# Editing a nanobody against a halobacterial PadR family regulator

Target, a PadR family transcriptional regulator from Halobacteria: MAQADMTPRQTAPELTAFQRDLLFVIASVGPAKGTTVKGTLEDYYEGEINHGRLYPNLDTLVDSGLITKGQRDKRTNEYDLTARGESVLANRRAWESERLEGVSA

Starting nanobody (VHH): QVQLVESGGGLVQAGGTLKLSCAASGSFSGILGMAWYRQAPGKQRELVASIFGGRTIYYADSVKGRFTISKDNAENTLYLRMNSLKPEDTAVYYCKASGFRGGTFERYWGQGTQVTVSS

Modelled complex:
Amino acid sequence: MAQADMTPRQTAPELTAFQRDLLFVIASVGPAKGTTVKGTLEDYYEGEINHGRLYPNLDTLVDSGLITKGQRDKRTNEYDLTARGESVLANRRAWESERLEGVSA
Amino acid sequence: QVQLVESGGGLVQAGGTLKLSCAASGSFSGILGMAWYRQAPGKQRELVASIFGGRTIYYADSVKGRFTISKDNAENTLYLRMNSLKPEDTAVYYCKASGFRGGTFERYWGQGTQVTVSS
């Protein structure tokens, strides 16, 4: 009989693919402005990311405790990973590696 | 432990050239990205250029066309070639690396190298 787990699991928050891509970009270029994050991800997607998609998703990541939102000045925010955000990325990489084991052989 | 050591800073006249190096030592099982940041006196640190997944992905507008970031994977060394230097490029330049070590995501900063551009 599988053990019922009545305590919260130590799992990554539910993230959309877009939010996960944002985490990876911020890991690479953070601390950085939102426009830097936007431009970096646009290069990867080879397509435009509008303001109304980008910033609500960044705010969701902030609210989830995965990134910080600081101020460079009155009109510019700066984003960076938290320790929890780093753990989410590490866990995702391990999960992906396990699923892809043997594929490239 | 991973260590990042910057070098190549110094005093140079406006219009001159410098090449910064950042040597990474220690165990890195997978580098996700590396970058150069700078901090001028009295100002906040800013991203100058970065490489992600082995490709150059960012240059600050103030350095585009003048600075070139590159990485030598065999030497595990990040470079910043700075041409047409201006007094406003005066700053301490820092190297940052992020990646995986033993299945853990980690980030490291160098101690910085001073670049001073005189007019």

The site spanned the target's helical residues Phe24, Ala27, Ser28, Val29, Thr36, Glu86, Ala90 and Arg93, loop residues Gly30 and Pro31, and strand residues Arg72, Asp80 and Leu81. All structures and binding outcomes here were predicted computationally, and none came from an assay.

Each round edited the template, the best design up to that point. Numbering is sequential along each chain, without an antibody scheme. Edited residues belong to the nanobody, and their contact partners to the target.

## Round 1: K96Q and F100L

In CDR3, Lys96 hydrogen-bonded to the backbone of Ala27 and Gly30, and Phe100 packed on Ala90 and Arg93. The pair weakened predicted affinity. No reliable pose emerged, but glutamine lacks lysine's charge and leucine covers less surface than a ring, so either could have contributed.

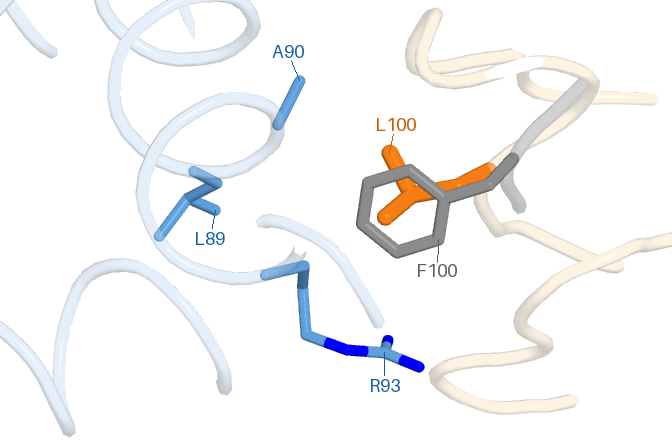
F100L near Leu89, Ala90 and Arg93, with the old side chain gray, the new one orange and target residues blue. These views use one predicted model apiece and draw its polar contacts as dashes; the discussion ignores those that don't recur across predictions.

## Round 2: K96I and R107K

Alongside Lys96 and its backbone bonds, CDR3's Arg107 formed salt bridges with Asp80 and Glu86 and bonded to Leu81's backbone. Together, the edits appeared to disfavor binding in the model. The pose was uncertain, though isoleucine's side chain cannot hydrogen-bond and lysine bridges several partners less readily than arginine.

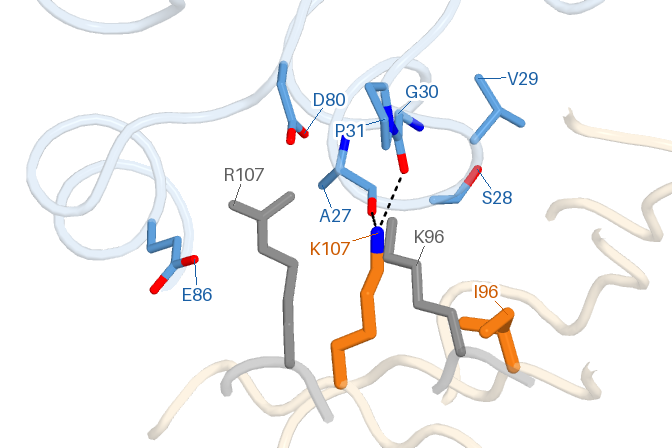
R107K and K96I with Ala27, Gly30, Asp80 and Glu86.

## Round 3: G103I and R107E

CDR3's Gly103 only grazed Ala90, while Arg107 engaged Asp80, Leu81 and Glu86. The edits left a much weaker predicted binder. It could not be placed reliably, but glutamate facing two acidic residues would probably be repelled.

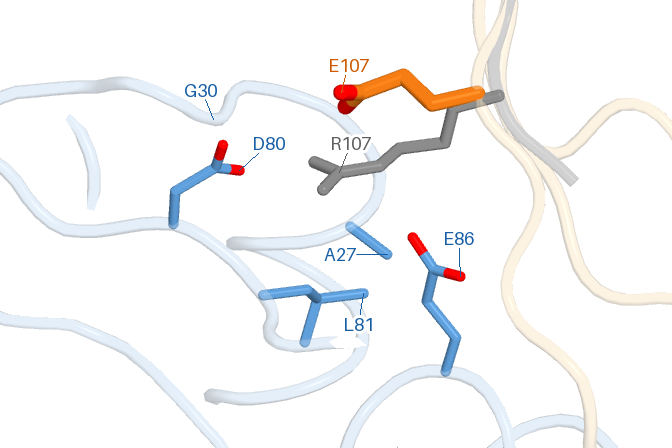
R107E, overlaid on the earlier design's pose, near Asp80, Leu81 and Glu86.

## Round 4: S50N and F100N

Ser50 in CDR2 brushed Val29, and Phe100 lay against Ala90 and Arg93. Predicted affinity fell sharply. No dependable structure resulted; a small polar asparagine may have been a poor substitute for the ring's nonpolar packing.

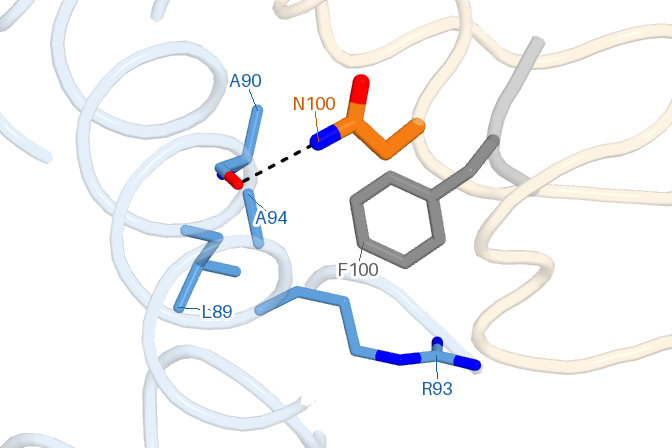
F100N beside Leu89, Ala90 and Arg93.

## Round 5: F100I and F105W

Both CDR3 rings were edited: Phe100 on Ala90 and Arg93, and Phe105 on Ala27, Leu81 and Glu86. The combination was predicted to disfavor binding, and its pose was unresolved. Both replacements were hydrophobic, suggesting that shape also mattered at one or both positions.

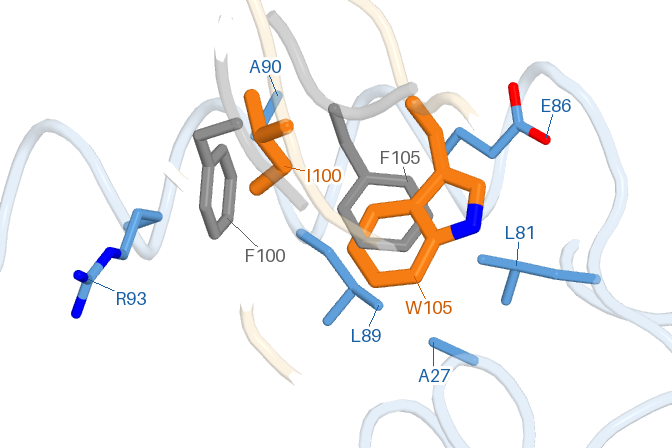
F105W and F100I with Ala27, Leu81, Glu86, Ala90 and Arg93.

## Round 6: Y58E and F105H

Tyr58 in CDR2 rested on Thr36, and Phe105 on Ala27, Leu81 and Glu86. The edits left a weaker predicted binder with no trustworthy pose. The smaller, more polar histidine may have packed poorly, or the added charge at 58 may have been unwelcome.

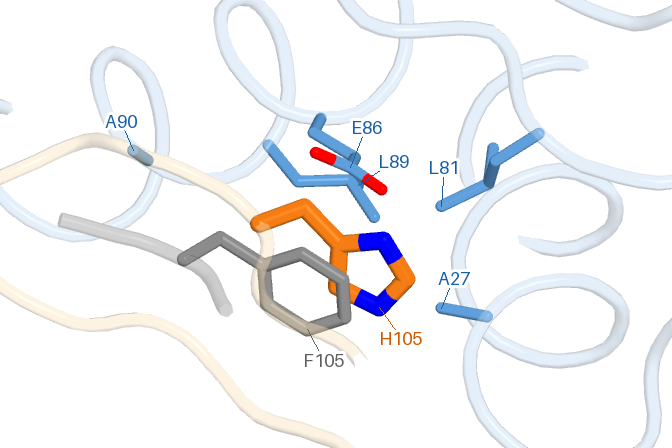
F105H, overlaid on the earlier design's pose, near Ala27, Leu81 and Glu86.

## Round 7: M34E and Y58Q

Met34 in CDR1 had no lasting target contact, and Tyr58 packed on Thr36. The pair improved predicted affinity and became the template.

Gln58 hydrogen-bonded to Gly39's backbone and packed on Gly39 and Thr40, while Glu34 made no stable contact. Glutamine's amide can donate a hydrogen bond, unlike the glutamate tried earlier, which may explain the gain, although M34E could have acted indirectly.

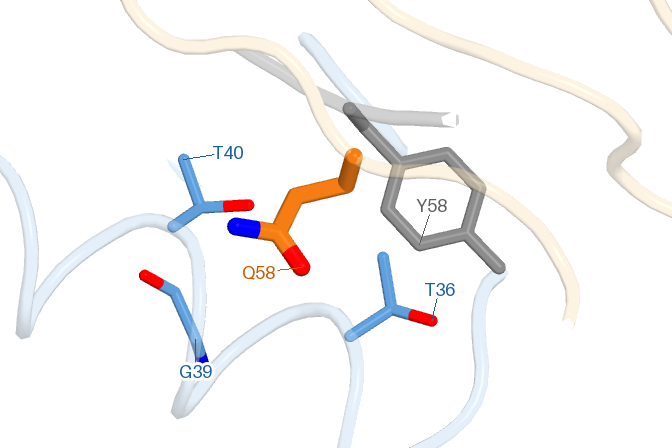
Y58Q with Thr36, Gly39 and Thr40.

## Round 8: T56I and F105Y

CDR2's Thr56 packed on Thr40 and Asp43 and hydrogen-bonded to the latter; Phe105 lay on Ala27, Leu81 and Glu86. Together, the edits appeared to favor binding in the model, and both were kept.

Ile56 gave up the hydrogen bond but extended its packing to Tyr44. Tyr105 retained the ring's contacts and added a bond to Ala27's backbone. These additions plausibly outweighed the losses. Elsewhere, the nanobody's Leu32 gained a backbone bond to Ser28, its Phe52 lost contact with Phe24, and its Arg107 lost the Glu86 salt bridge.

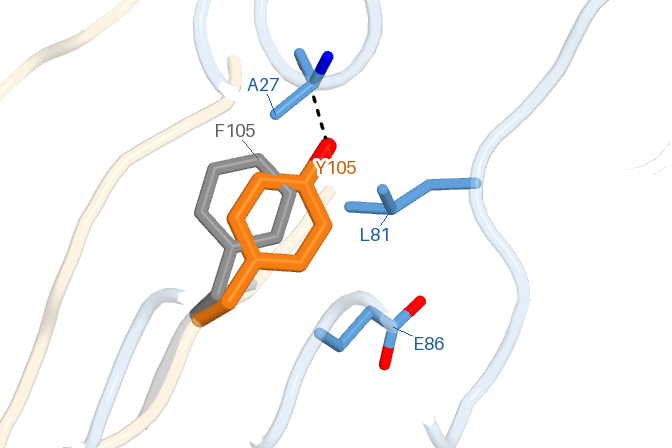
F105Y with Ala27, Leu81 and Glu86.

## Round 9: G30D and S98A

The nanobody's Gly30, in CDR1, grazed Arg93, and CDR3's Ser98 hydrogen-bonded to Ala27's backbone. The edits left a stronger predicted binder, which became the template.

Asp30 formed a salt bridge with Arg93, while Ala98 only brushed Ala27 and Ser28. The new charge pair probably compensated for losing both Ser98's bond and a backbone bond from the nanobody's Ser29 to Arg93.

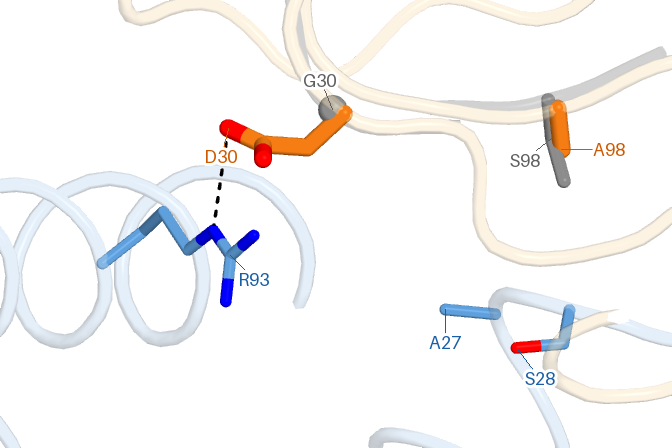
S98A and G30D with Ala27, Ser28 and Arg93.

## Round 10: L32E and A98D

CDR1's Leu32 packed on Phe24 and Ser28, its backbone bonding to the latter, and Ala98 sat lightly against Ala27 and Ser28. Predicted affinity weakened greatly, and no credible pose remained. Burying two carboxylates against this uncharged stretch of helix was probably costly.

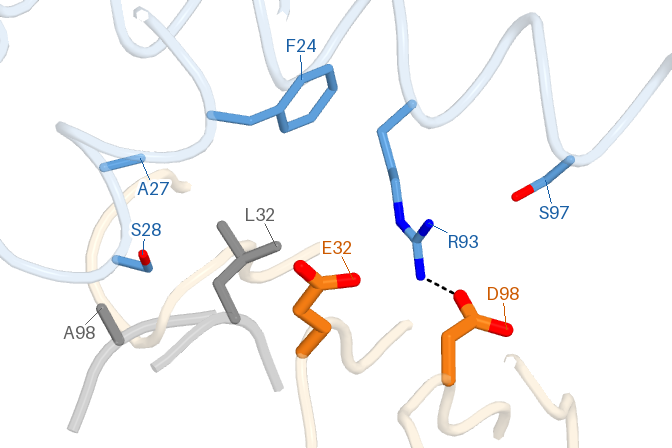
L32E and A98D near Phe24, Ala27 and Ser28.

## Round 11: I57V and Y105N

Ile57 in CDR2 skimmed Asp43; Tyr105 bonded to Ala27's backbone and packed on Ala27, Leu81 and Glu86. The pair was predicted to disfavor binding strongly.

Val57 still skimmed Asp43, but Asn105 lost the hydrogen bond and only grazed its neighbors, making the missing ring the likelier cause. The nanobody's Phe52 regained Phe24, and its Ser50 lost packing on Val29.

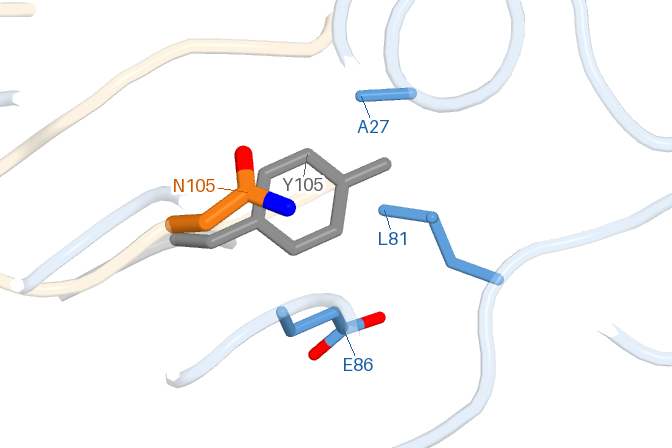
Y105N with Ala27, Leu81 and Glu86.

## Round 12: I31T and G53L

Neither Ile31 in CDR1 nor Gly53 in CDR2 touched the target consistently. The edits left a binder predicted to be about equally good, and the template stayed. Thr31 made no lasting contact, while Leu53 packed on Tyr44. The contacts did not explain why that brought no gain.

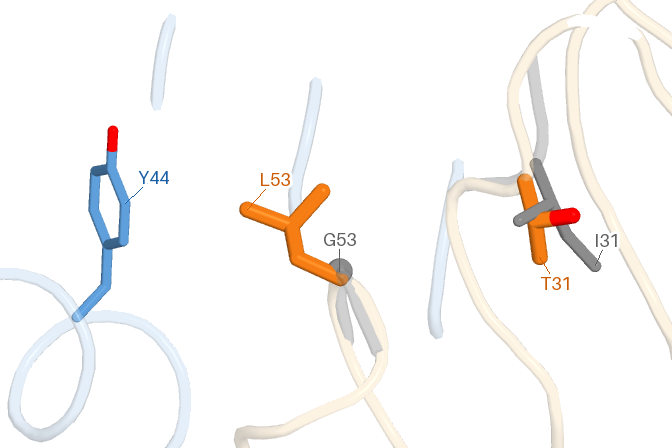
G53L and I31T, shown with Tyr44.

## Round 13: I56W and F100H

Ile56 packed on Thr40, Asp43 and Tyr44, and Phe100 by now covered Phe24, Leu89, Ala90 and Arg93. Predicted affinity dropped steeply.

Trp56 gained a bond to Asp43's backbone but lost Thr40, and His100 retained only Arg93. Uncovering the hydrophobic patch around Phe24 and Leu89 was probably a substantial part of the cost.

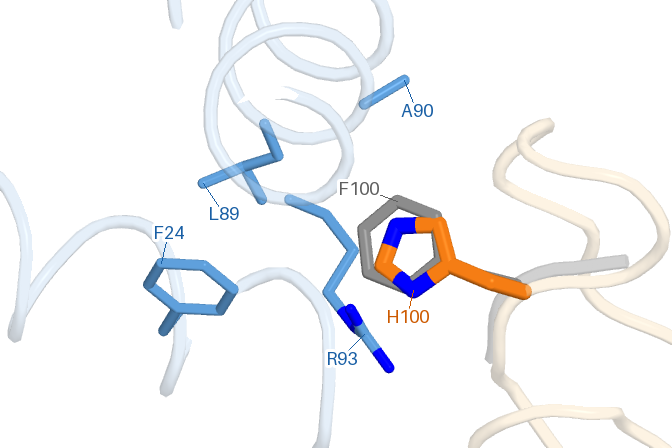
F100H with Phe24, Leu89, Ala90 and Arg93.

## Round 14: L32Y and K96E

Leu32 lay on Phe24 and Ser28, with a backbone bond to Ser28, and Lys96 bonded to the backbone of the target's Gly30. Together, the edits appeared to disfavor binding heavily in the model, and the pose was unreliable. Glutamate cannot donate to a backbone carbonyl as lysine can, and tyrosine may have been too bulky.

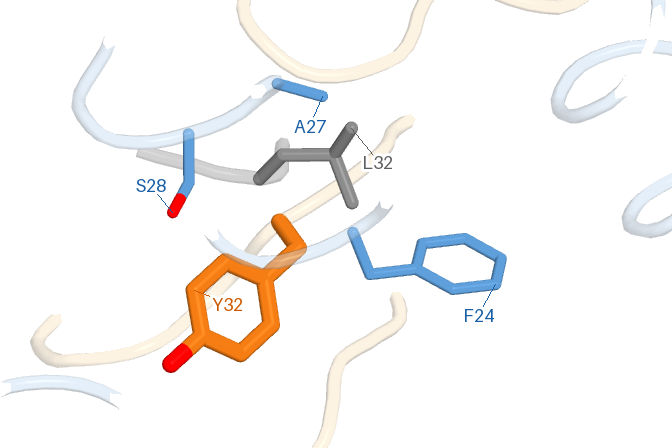
L32Y near Phe24, Ala27 and Ser28.

## Round 15: I56G and F100G

Ile56 covered Thr40, Asp43 and Tyr44, while Phe100 covered Phe24, Leu89, Ala90 and Arg93. The edits left a far weaker predicted binder.

Gly56 merely brushed Asp43, and Gly100 made only a backbone bond to Arg93. The nanobody's Thr104 also gained a backbone bond to Arg93, and its Arg107 recovered the Glu86 salt bridge. These polar gains apparently could not replace the lost packing.

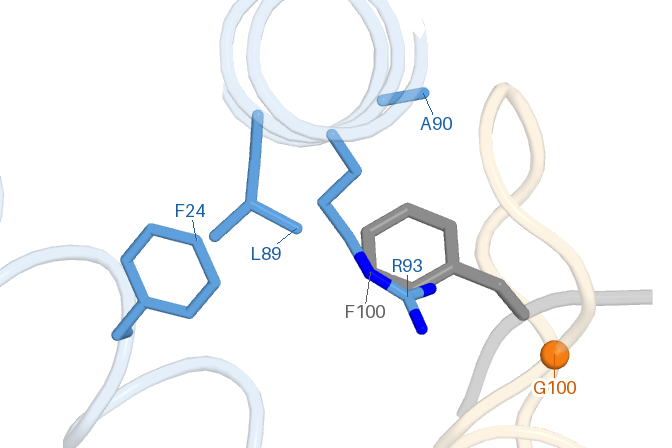
F100G with Phe24, Leu89, Ala90 and Arg93.

## Round 16: I51W and A98L

CDR2's Ile51 grazed Val29, and Ala98 grazed Ala27 and Ser28. Predicted affinity weakened markedly, with no well-defined pose. Light contact need not mean spare room: leucine may have crowded the helix, or tryptophan may have disturbed the nanobody's fold.

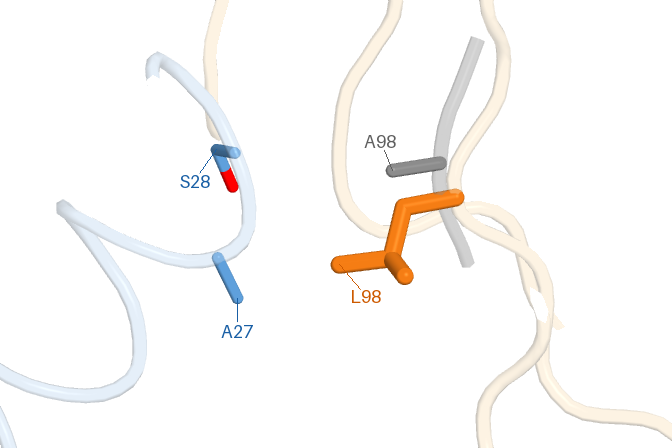
A98L beside Ala27 and Ser28.

## Round 17: L32Q and A98F

Leu32 packed on Phe24 and backbone-bonded to Ser28, which it also lay against; Ala98 brushed Ala27 and Ser28. The combination was predicted to disfavor binding strongly, and placement was uncertain. As with aspartate and leucine, a larger residue at 98 may not have fitted, although every such design carried a second edit.

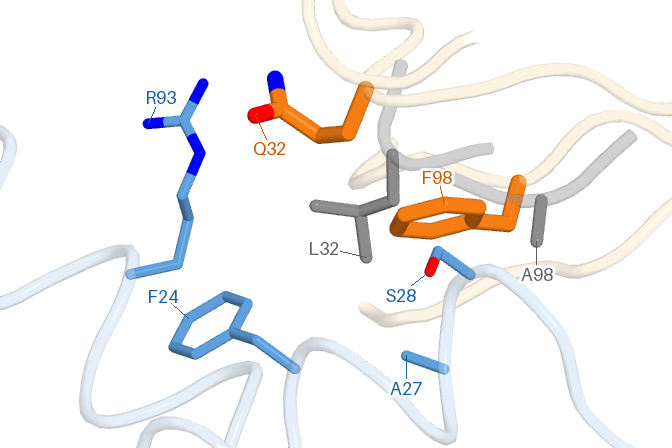
L32Q and A98F near Phe24, Ala27 and Ser28.

## Round 18: S29D and F52S

CDR1's Ser29 had no persistent contact, and CDR2's Phe52 packed on Val25, Ser28, Thr40 and Tyr44. The edits left a stronger predicted binder, the new template.

Ser52 hydrogen-bonded to Ser28, and Asp29 brushed Arg93. The nanobody's Gln58 gained packing on Thr36, but its Leu32 lost Phe24 and the Ser28 bond, and its Ser50 lost Val29. The new bond and extra negative charge near Arg93 may have helped, though with so much packing lost the contacts explained the gain only partly.

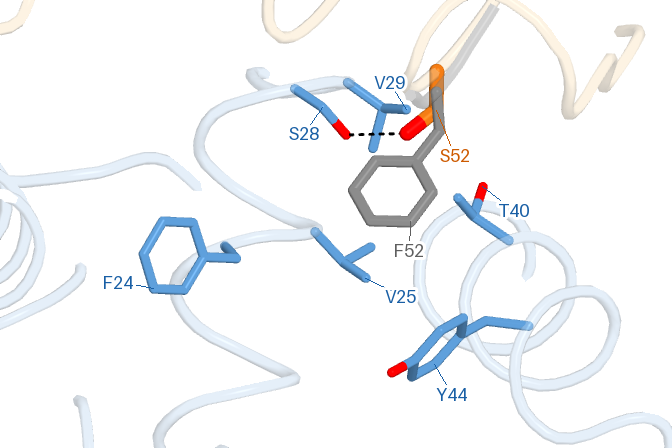
F52S with Val25, Ser28, Thr40 and Tyr44.

## Round 19: F100A and Y105N

Phe100 packed on Phe24, Leu89, Ala90 and Arg93; Tyr105 packed on Ala27, Leu81 and Glu86 and bonded to Ala27's backbone. Predicted affinity fell greatly, and no convincing pose was found. Removing both rings probably stripped CDR3 of most of its packing.

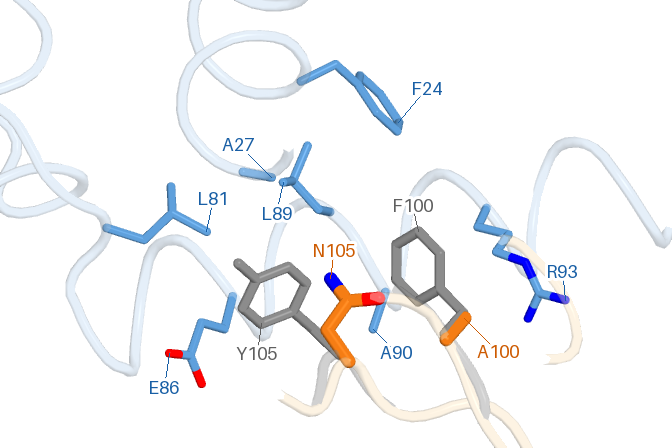
Y105N and F100A, overlaid on the earlier design's pose, with Phe24, Ala27, Leu81, Leu89 and Arg93.

## The final design

The round 18 design was best overall, with a confidently modelled interface and far better predicted binding than the start. It carried S29D, G30D, M34E, F52S, T56I, Y58Q, S98A and F105Y.

Final sequence: QVQLVESGGGLVQAGGTLKLSCAASGSFDDILGEAWYRQAPGKQRELVASISGGRIIQYADSVKGRFTISKDNAENTLYLRMNSLKPEDTAVYYCKAAGFRGGTYERYWGQGTQVTVSS

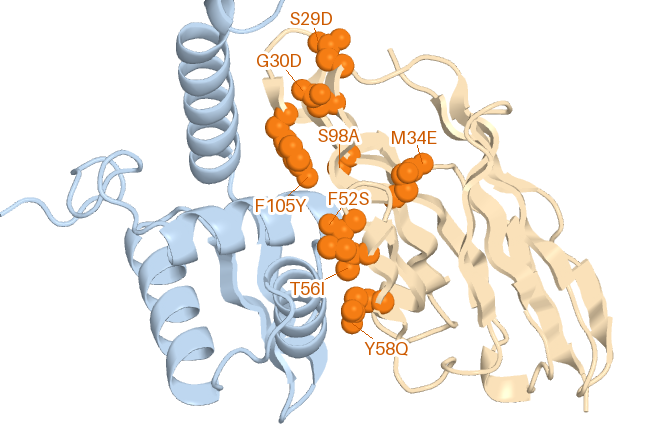
The final complex, with the target pale blue, the nanobody pale orange and side chains differing from the start as orange spheres.

## What this target wants

Edits came in pairs, so individual preferences are inferences. The predictions favored two aromatic anchors in CDR3: Phe100 over the target's Phe24, Leu89, Ala90 and Arg93, and Tyr105 on its Ala27, Leu81 and Glu86. Around them, they favored Lys96 bonding to the target's Gly30 backbone, Arg107 facing Asp80, and a small residue at 98.

In CDR1, they favored acidic residues near Arg93 and leucine at 32. In CDR2, they favored Ser52 bonding to Ser28, a mid-sized hydrophobe at 56 against Thr40, Asp43 and Tyr44, and Gln58 reaching Gly39's backbone. Unedited nanobody residues completed the modelled interface, notably Tyr37 and Trp109 on Pro31, Arg45 and Glu46 at Arg72, and Arg55 at Asp43.

The predictions argued against replacing Phe100, Lys96, Arg107 or Leu32, enlarging Ala98, putting glycine or tryptophan at 56, and putting tryptophan, histidine or asparagine at 105.